Side-chain substitutions in a minibinder against a Psychrobacter short chain dehydrogenase

The starting design is a 63-residue minibinder that lays its first strand alongside a strand of the target, a Psychrobacter short chain dehydrogenase. Its helix and the following loop rest against a largely hydrophobic helical face. All structures and outcomes here are computed, and none is measured in an assay.

Target sequence: MTQGHRNVIDTVILNAGINDFALLTDQNDDTIEQIMLVNVAYPLQLIKRLLPILIAQPSPSQIISIGSTFGSIGYPGFSAYGASKFALRGASEALGREYADTSVRFRYFAPRATKTTMNKDAVVAMNEALKVKMDSPETVAKALIHFISTKQAHQHLGFPERFFAWLNRLFPNIVGNAIVKDLPTIKQYARKS

Starting design: MTLEALLRFFAPAANGPLHAIFRRDGDYYFLSLRPDPDDPDYILATVEDASTGRRERRRIPRR

Structure prediction before any mutation:
Amino acid sequence: MTQGHRNVIDTVILNAGINDFALLTDQNDDTIEQIMLVNVAYPLQLIKRLLPILIAQPSPSQIISIGSTFGSIGYPGFSAYGASKFALRGASEALGREYADTSVRFRYFAPRATKTTMNKDAVVAMNEALKVKMDSPETVAKALIHFISTKQAHQHLGFPERFFAWLNRLFPNIVGNAIVKDLPTIKQYARKS
Amino acid sequence: MTLEALLRFFAPAANGPLHAIFRRDGDYYFLSLRPDPDDPDYILATVEDASTGRRERRRIPRR
Repeated sequence: MTQGHRNVIDTVILNAGINDFALLTDQNDDTIEQIMLVNVAYPLQLIKRLLPILIAQPSPSQIISIGSTFGSIGYPGFSAYGASKFALRGASEALGREYADTSVRFRYFAPRATKTTMNKDAVVAMNEALKVKMDSPETVAKALIHFISTKQAHQHLGFPERFFAWLNRLFPNIVGNAIVKDLPTIKQYARKS
Repeated sequence: MTLEALLRFFAPAANGPLHAIFRRDGDYYFLSLRPDPDDPDYILATVEDASTGRRERRRIPRR
């Protein structure tokens, strides 16, 4: 009955996401909707169909959602995107508890700003103006590979982002005041309608 | 479960662009699914073996 198995999937990484860096009044209704569908609804629908397959496998498996530090900190210009990443983080936590009695683990990995084609030129220019460090894709990939080998339920990459995520949870006004000081620069680079 | 079976199982969930990375038998694969822009009853799937760069493209019925 039990067979030696090939084609066993032990890790699934959900890395899809779209973004739009603009103040809310400059965002199209369709863009807001697509952010919620692509970043939250479609991944959850995929997970729904994937779970019975993974639970039935003889080996443990993990589903890793690629998030963002914007899933921990509200940031101007990223209200819809940030909302979607908060939602994904919350879903990962809930599913991890809901399926704790199975062989499937739900984990969340939150890279900081990365120099990829997914980051628009305006975001890169803003981060340079604010002196925000961006990681190379290689650095993020190495951190993700390490995360895959651990048992941590979730990880934020980078010291300033980890500290601000922690601080925002305890003292949101301190983090908010620091971010608001940058608001004129953020508005300079945000897409205008 | 074979890769083709997995892709057919995912197709009904691919109502928009979906990217995933999976590890099967120790090897990493990049998966890209999206609706066929020419026919909404089909999904375009691309699978790339991360170690060899070998790509396979499949057009999969949604149901």

Binder I21, R23 and D25 make backbone hydrogen bonds along target residues 8 to 13, while binder F9, F10 and L18 cover target L46, R49, L50 and I53. Each design below is built on the current lead, the best so far, and compared with it. Residues belong to the binder unless marked as the target's.

Is P17D predicted to be a neutral change for binding?

Result: No, it is detrimental. P17 rests on target V38, whereas the aspartate design has no reliable docked arrangement. A charge probably suits this nonpolar spot poorly, and the loop also loses proline's rigidity.

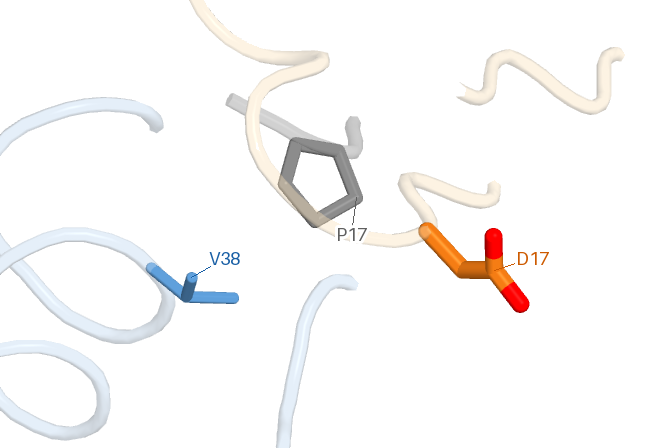
P17D near target V38, with the old side chain gray, the new one orange and target residues blue. Only one of the repeated predictions is pictured each time, with dashes for its possible hydrogen bonds; the discussion ignores those that don't recur across predictions.

What is the expected affinity change for T2N?

Result: None to speak of. Threonine and asparagine both only graze target N7, so little seems to be at stake. The lead stays.

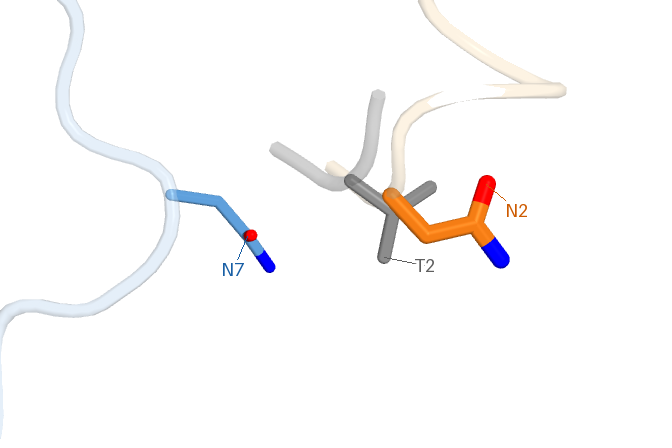
T2N beside target N7.

Suppose D25P is swapped in. Would that be a predicted upgrade?

Result: No, a large downgrade. D25 contacts target R6 and N7 and hydrogen bonds to the backbone of target N7 and V8. With proline, no dependable binding mode emerges. Proline lacks a backbone NH and restricts the chain, which likely disrupts this end of the strand pairing.

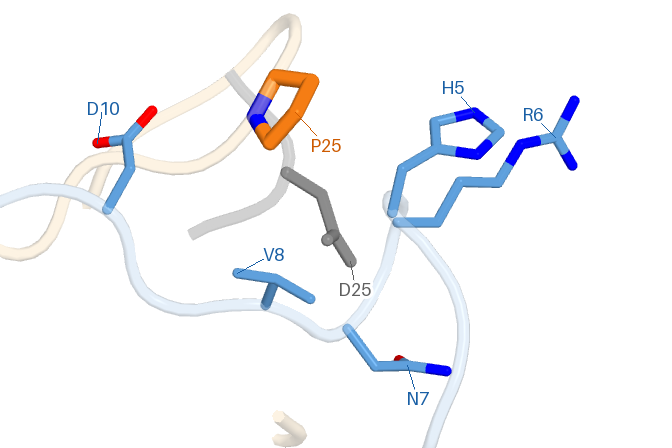
D25P with target R6, N7 and V8.

Does F10L leave predicted binding unchanged?

Result: No, it is beneficial, and this design becomes the current lead. Leucine keeps phenylalanine's contacts with target L46 and L50 and adds target R49. Elsewhere, I21 reaches target N15 and R24 hydrogen bonds to target N7. The smaller side chain may let the binder settle more comfortably.

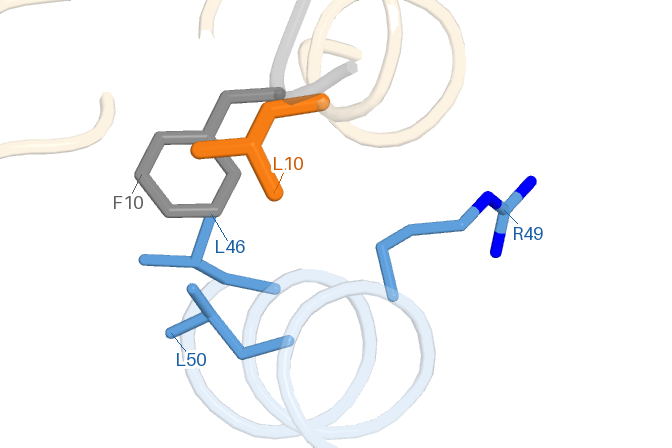
F10L against target L46, R49 and L50.

How is affinity expected to change with G16F?

Result: It decreases. The new ring packs against target Y42, which glycine hardly reaches, but A13 and N15 lose their contacts with target Q45, and L10 leaves target R49. The bulk, or the loss of glycine's flexibility, may distort the loop.

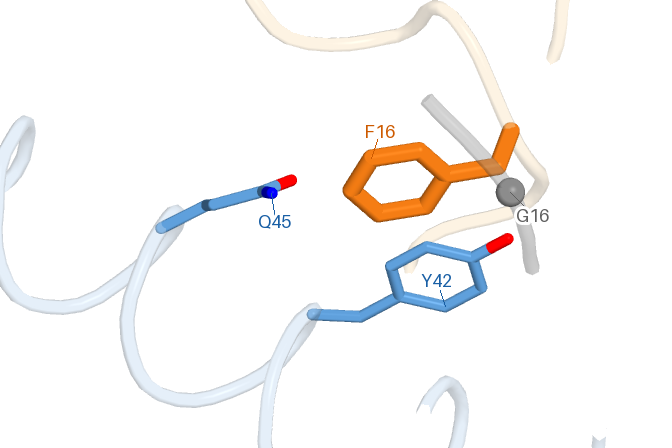
G16F near target Y42 and Q45.

Would L3V/L10F/L18F/I21M be an upgrade for modelled binding?

Result: No, a large downgrade, and the binder shifts. Position 10 loses target R49, and position 18 gives up target Y42 and P43 for target L14. M21 still touches target I13 but lacks isoleucine's backbone hydrogen bond to it. Position 3 stays off the interface. Weaker strand pairing may contribute, though no substitution is isolated.

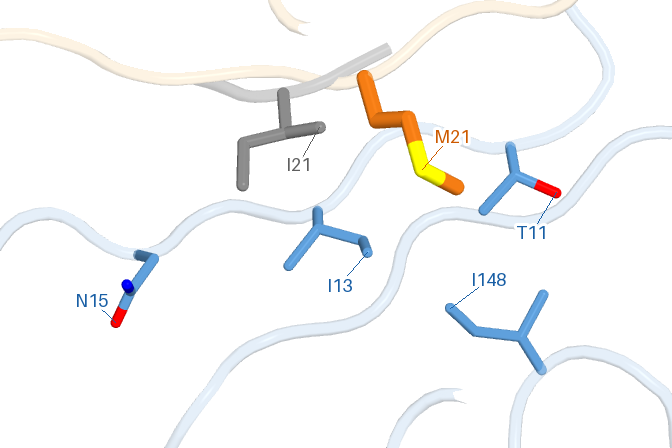
I21M with target T11, I13 and N15.

Is H19Q/R24F/D25N/Y28W neutral for predicted binding?

Result: No, it is beneficial, and all four carry forward. Y28 only brushes target I148, whereas W28 lies against target T11, I13 and I148. F24 keeps target I9 but drops arginine's hydrogen bond to target N7. N25 preserves the bonds to target V8, and Q19 touches target A16 as histidine does. Tryptophan's broader cover is a plausible reason, but the credit belongs to the group.

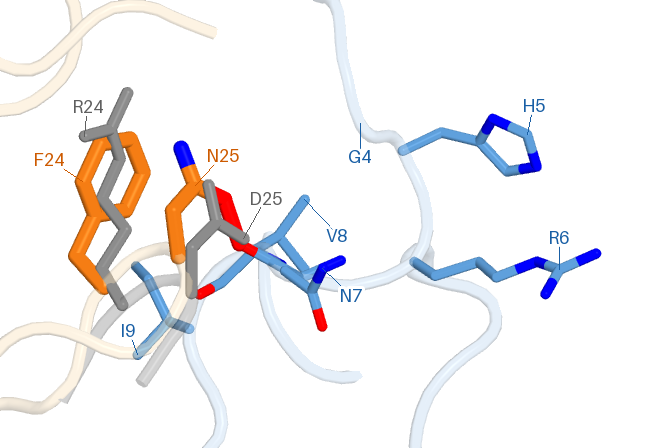
D25N and R24F along target N7, V8 and I9.

What affinity change is expected from P17Y?

Result: A decrease. In the current lead, P17 sits against target Y42, while tyrosine merely skims target V38 and Y42. Since aspartate also fares worse here, proline's compact ring and its hold on the loop probably both matter.

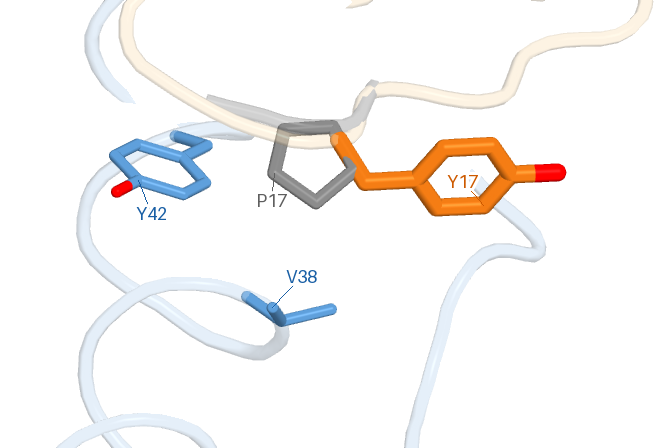
P17Y near target V38 and Y42.

Suppose the lead takes T2F/L10I/L18M/I21L. Is an upgrade predicted?

Result: No, a downgrade. F2 gains target N7, and I10 keeps leucine's three partners. However, M18 retains only target Y42, losing target P43 and L46, and L21 keeps target I13 but loses target N15. Thinner packing at position 18 may outweigh the gains.

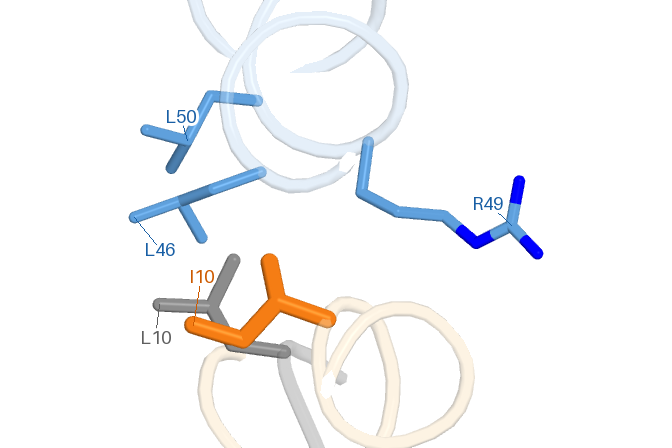
L10I against target L46, R49 and L50.

Is L6Y/I21Y a neutral change in computed binding?

Result: No, it is detrimental. L6 touches just target I9, while Y6 adds target L50 and I53 and hydrogen bonds to target Q57 and the backbone of target I9. Y21 keeps its backbone bond to target I13 but no longer packs against it. That lost packing may matter, but the mostly richer contacts do not explain the decline.

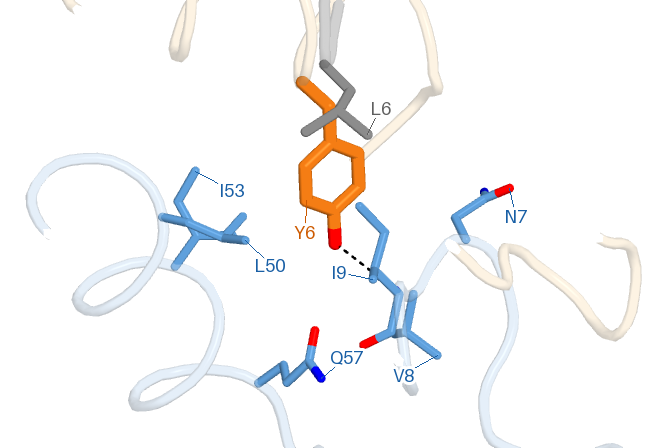
L6Y among target I9, L50, I53 and Q57.

What is the expected affinity change for N15S/W28Q?

Result: A large decrease. Serine still touches target Y42 but lacks asparagine's hydrogen bond to target Q45, perhaps being too short. Glutamine keeps none of tryptophan's packing on target T11, I13 and I148. Two separate grips go at once, and either could account for the drop.

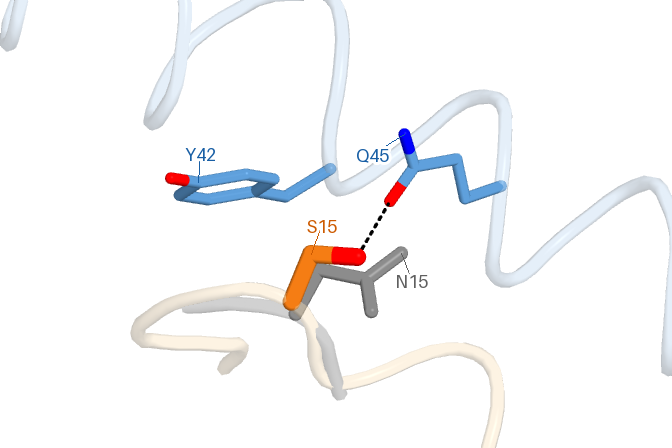
N15S beside target Y42 and Q45.

Would swapping in N15D/F24R be a predicted upgrade?

Result: No, a downgrade. R24 keeps target I9 and recovers a hydrogen bond to target N7, but D15 has only a glancing hold on target Y42 and Q45. Aspartate's side chain cannot donate a hydrogen bond as asparagine's can, which may be the cost, though arginine could share the blame.

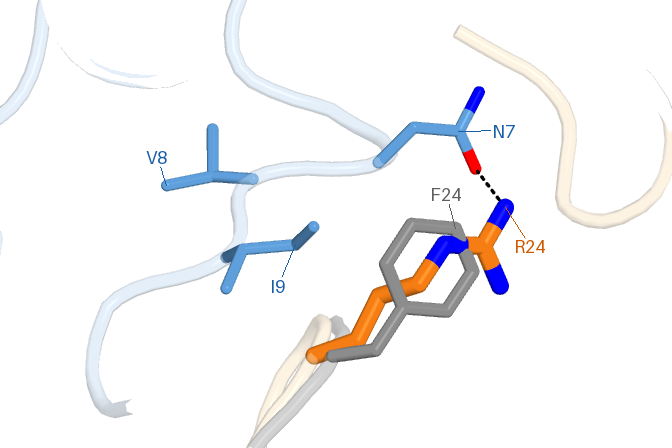
F24R with target N7, V8 and I9.

Is P12A/I21R predicted to be neutral?

Result: No, it is detrimental. Alanine loses proline's contact with target R49. R21 keeps the backbone bond and packing with target I13 and now hydrogen bonds to target N15. A looser loop, or a charge beside nonpolar target I13, may offset that gain.

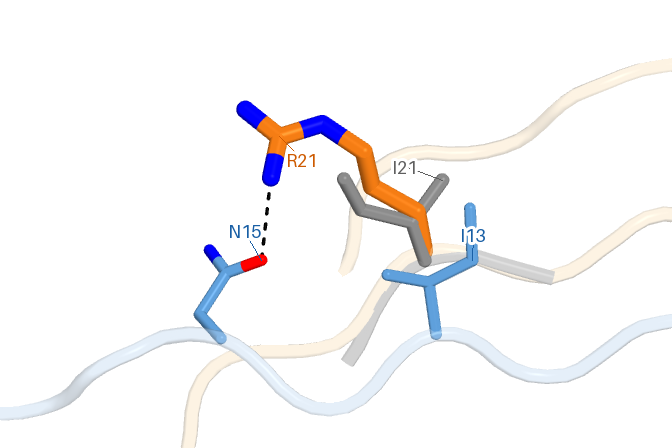
I21R next to target I13 and N15.

What is A11P/R63Q expected to do to affinity?

Result: Increase it, making this the current lead. Neither old residue holds the target steadily, but P11 packs against target R49, L50 and I53, and Q63 meets target R49. The binder shifts: L10 leaves target L46 and L50, and Q19 gains a backbone bond to target N15. Proline's packing may help, as may removing a positive charge near target R49.

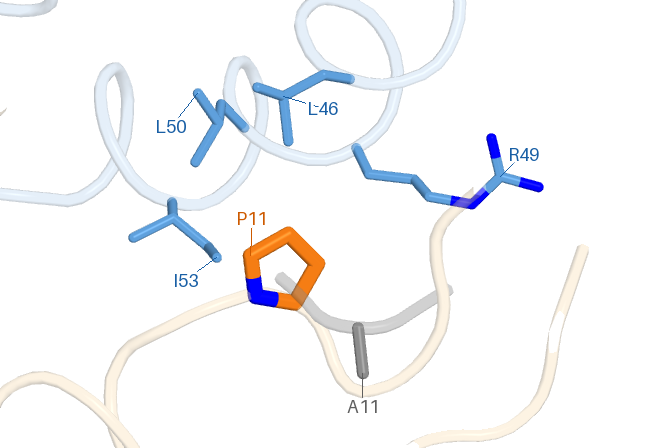
A11P with target L46, R49, L50 and I53, the old binder overlaid on the new pose.

Suppose L10F alone is swapped in. Is that a modelled upgrade?

Result: No, a large downgrade. L10 now has no lasting target contact, and phenylalanine reaches target I9, L46 and L50. Yet N15 loses its bond to target Q45, and Q19 lets go of target N15. The ring may wedge the binder out of position, consistent with the earlier preference for leucine.

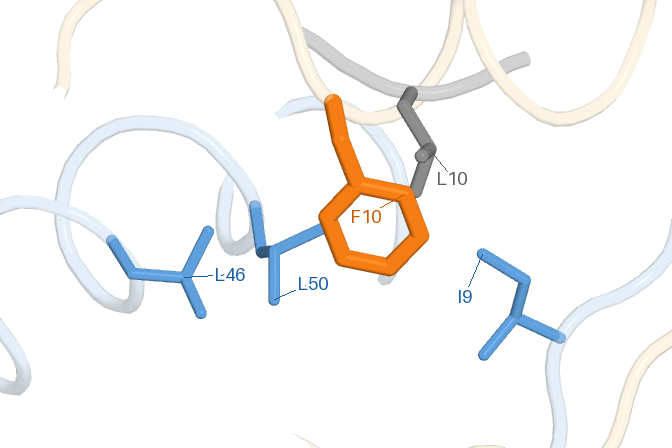
L10F facing target I9, L46 and L50.

Is F9N/T52Y neutral as far as predicted binding goes?

Result: No, it is strongly detrimental. F9 covers target N7, I9 and I53, whereas asparagine scarcely reaches target R49. Loop contacts with target V38, Y42 and Q45 also disappear. Position 52 stays off the interface, so losing a hydrophobic anchor at position 9 is the likelier cause.

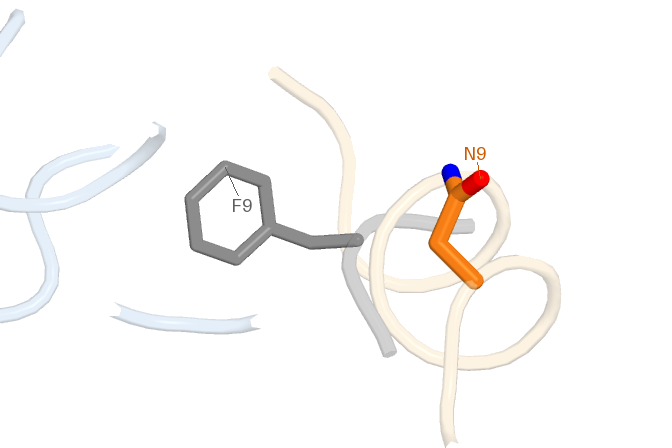
F9N, with the old binder overlaid on the new pose and no target residue near enough to draw.

What affinity change is expected for L10F/P11A/Q19D/Q63R?

Result: A decrease. F10 gains target L46 and L50, but A11 and R63 lose the contacts of proline and glutamine, and F22 leaves target I9 and L50. D19 holds target N15 just as glutamine does. The decline fits the earlier results at position 10, without singling it out.

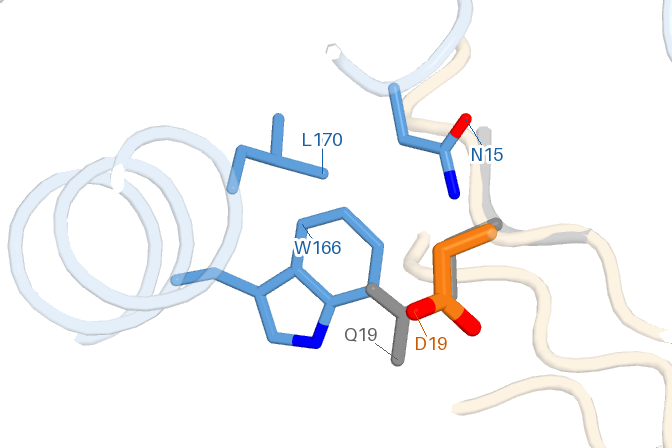
Q19D near target N15, W166 and L170.

Would P11A/Q19P/S51A/E56R be a predicted upgrade?

Result: No, more of a wash, so the lead stays. A11 loses proline's packing, and P19 trades the backbone bond with target N15 for contact with target A16. Positions 51 and 56 stay clear of the target. The binder shifts, bringing M1, F9 and L10 onto target I53, R49 and L46 respectively, which may compensate. P11 therefore seems replaceable in this combination.

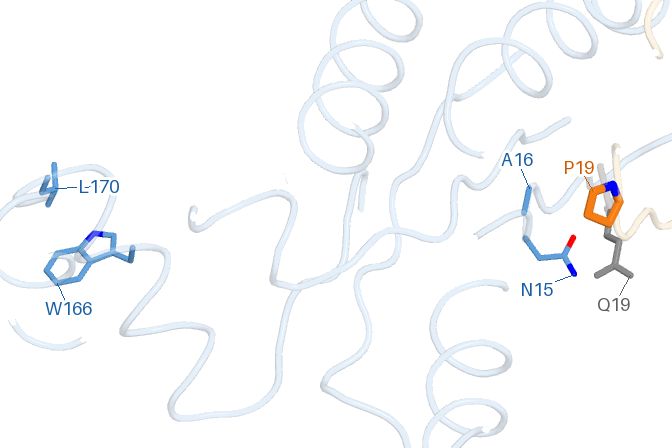
Q19P near target N15 and A16.

The best design overall is the one made by A11P/R63Q, which also carries F10L and H19Q/R24F/D25N/Y28W. Its modelled interface is confident, and its predicted binding is far better than that of the starting design.

Final design: MTLEALLRFLPPAANGPLQAIFRFNGDWYFLSLRPDPDDPDYILATVEDASTGRRERRRIPRQ

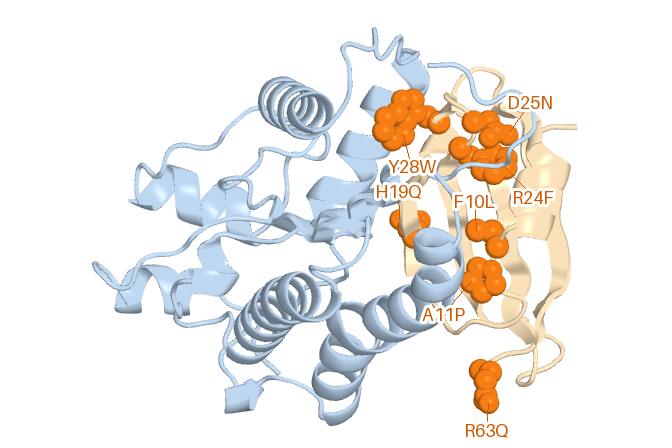
The final complex, with the target pale blue, the binder pale orange and side chains that differ from the start as orange spheres.

The predictions favor a binder that pairs backbone to backbone with target V8, D10, T11 and I13, through positions 21, 23 and 25. Along that strand, the best design places isoleucine at 21 and a broad tryptophan at 28 over target I13, with R23 forming a salt bridge to target D10. F9, F22 and F24 supply aromatic cover for target I9.

On the helical face, the predictions favor compact nonpolar residues: leucine at 10, proline at 17 and leucine at 18, with proline at 11 as one way to cover target L50 and I53. The loop does best with glycine at 16 and asparagine at 15, bonded to target Q45. They disfavor proline at 25, aspartate at 17, aromatic rings at 10, 16 or 17, and probably polar replacements at 9 or 28. Above all, they favor keeping the strand pairing and loop contacts intact over adding bulk that touches more of the target.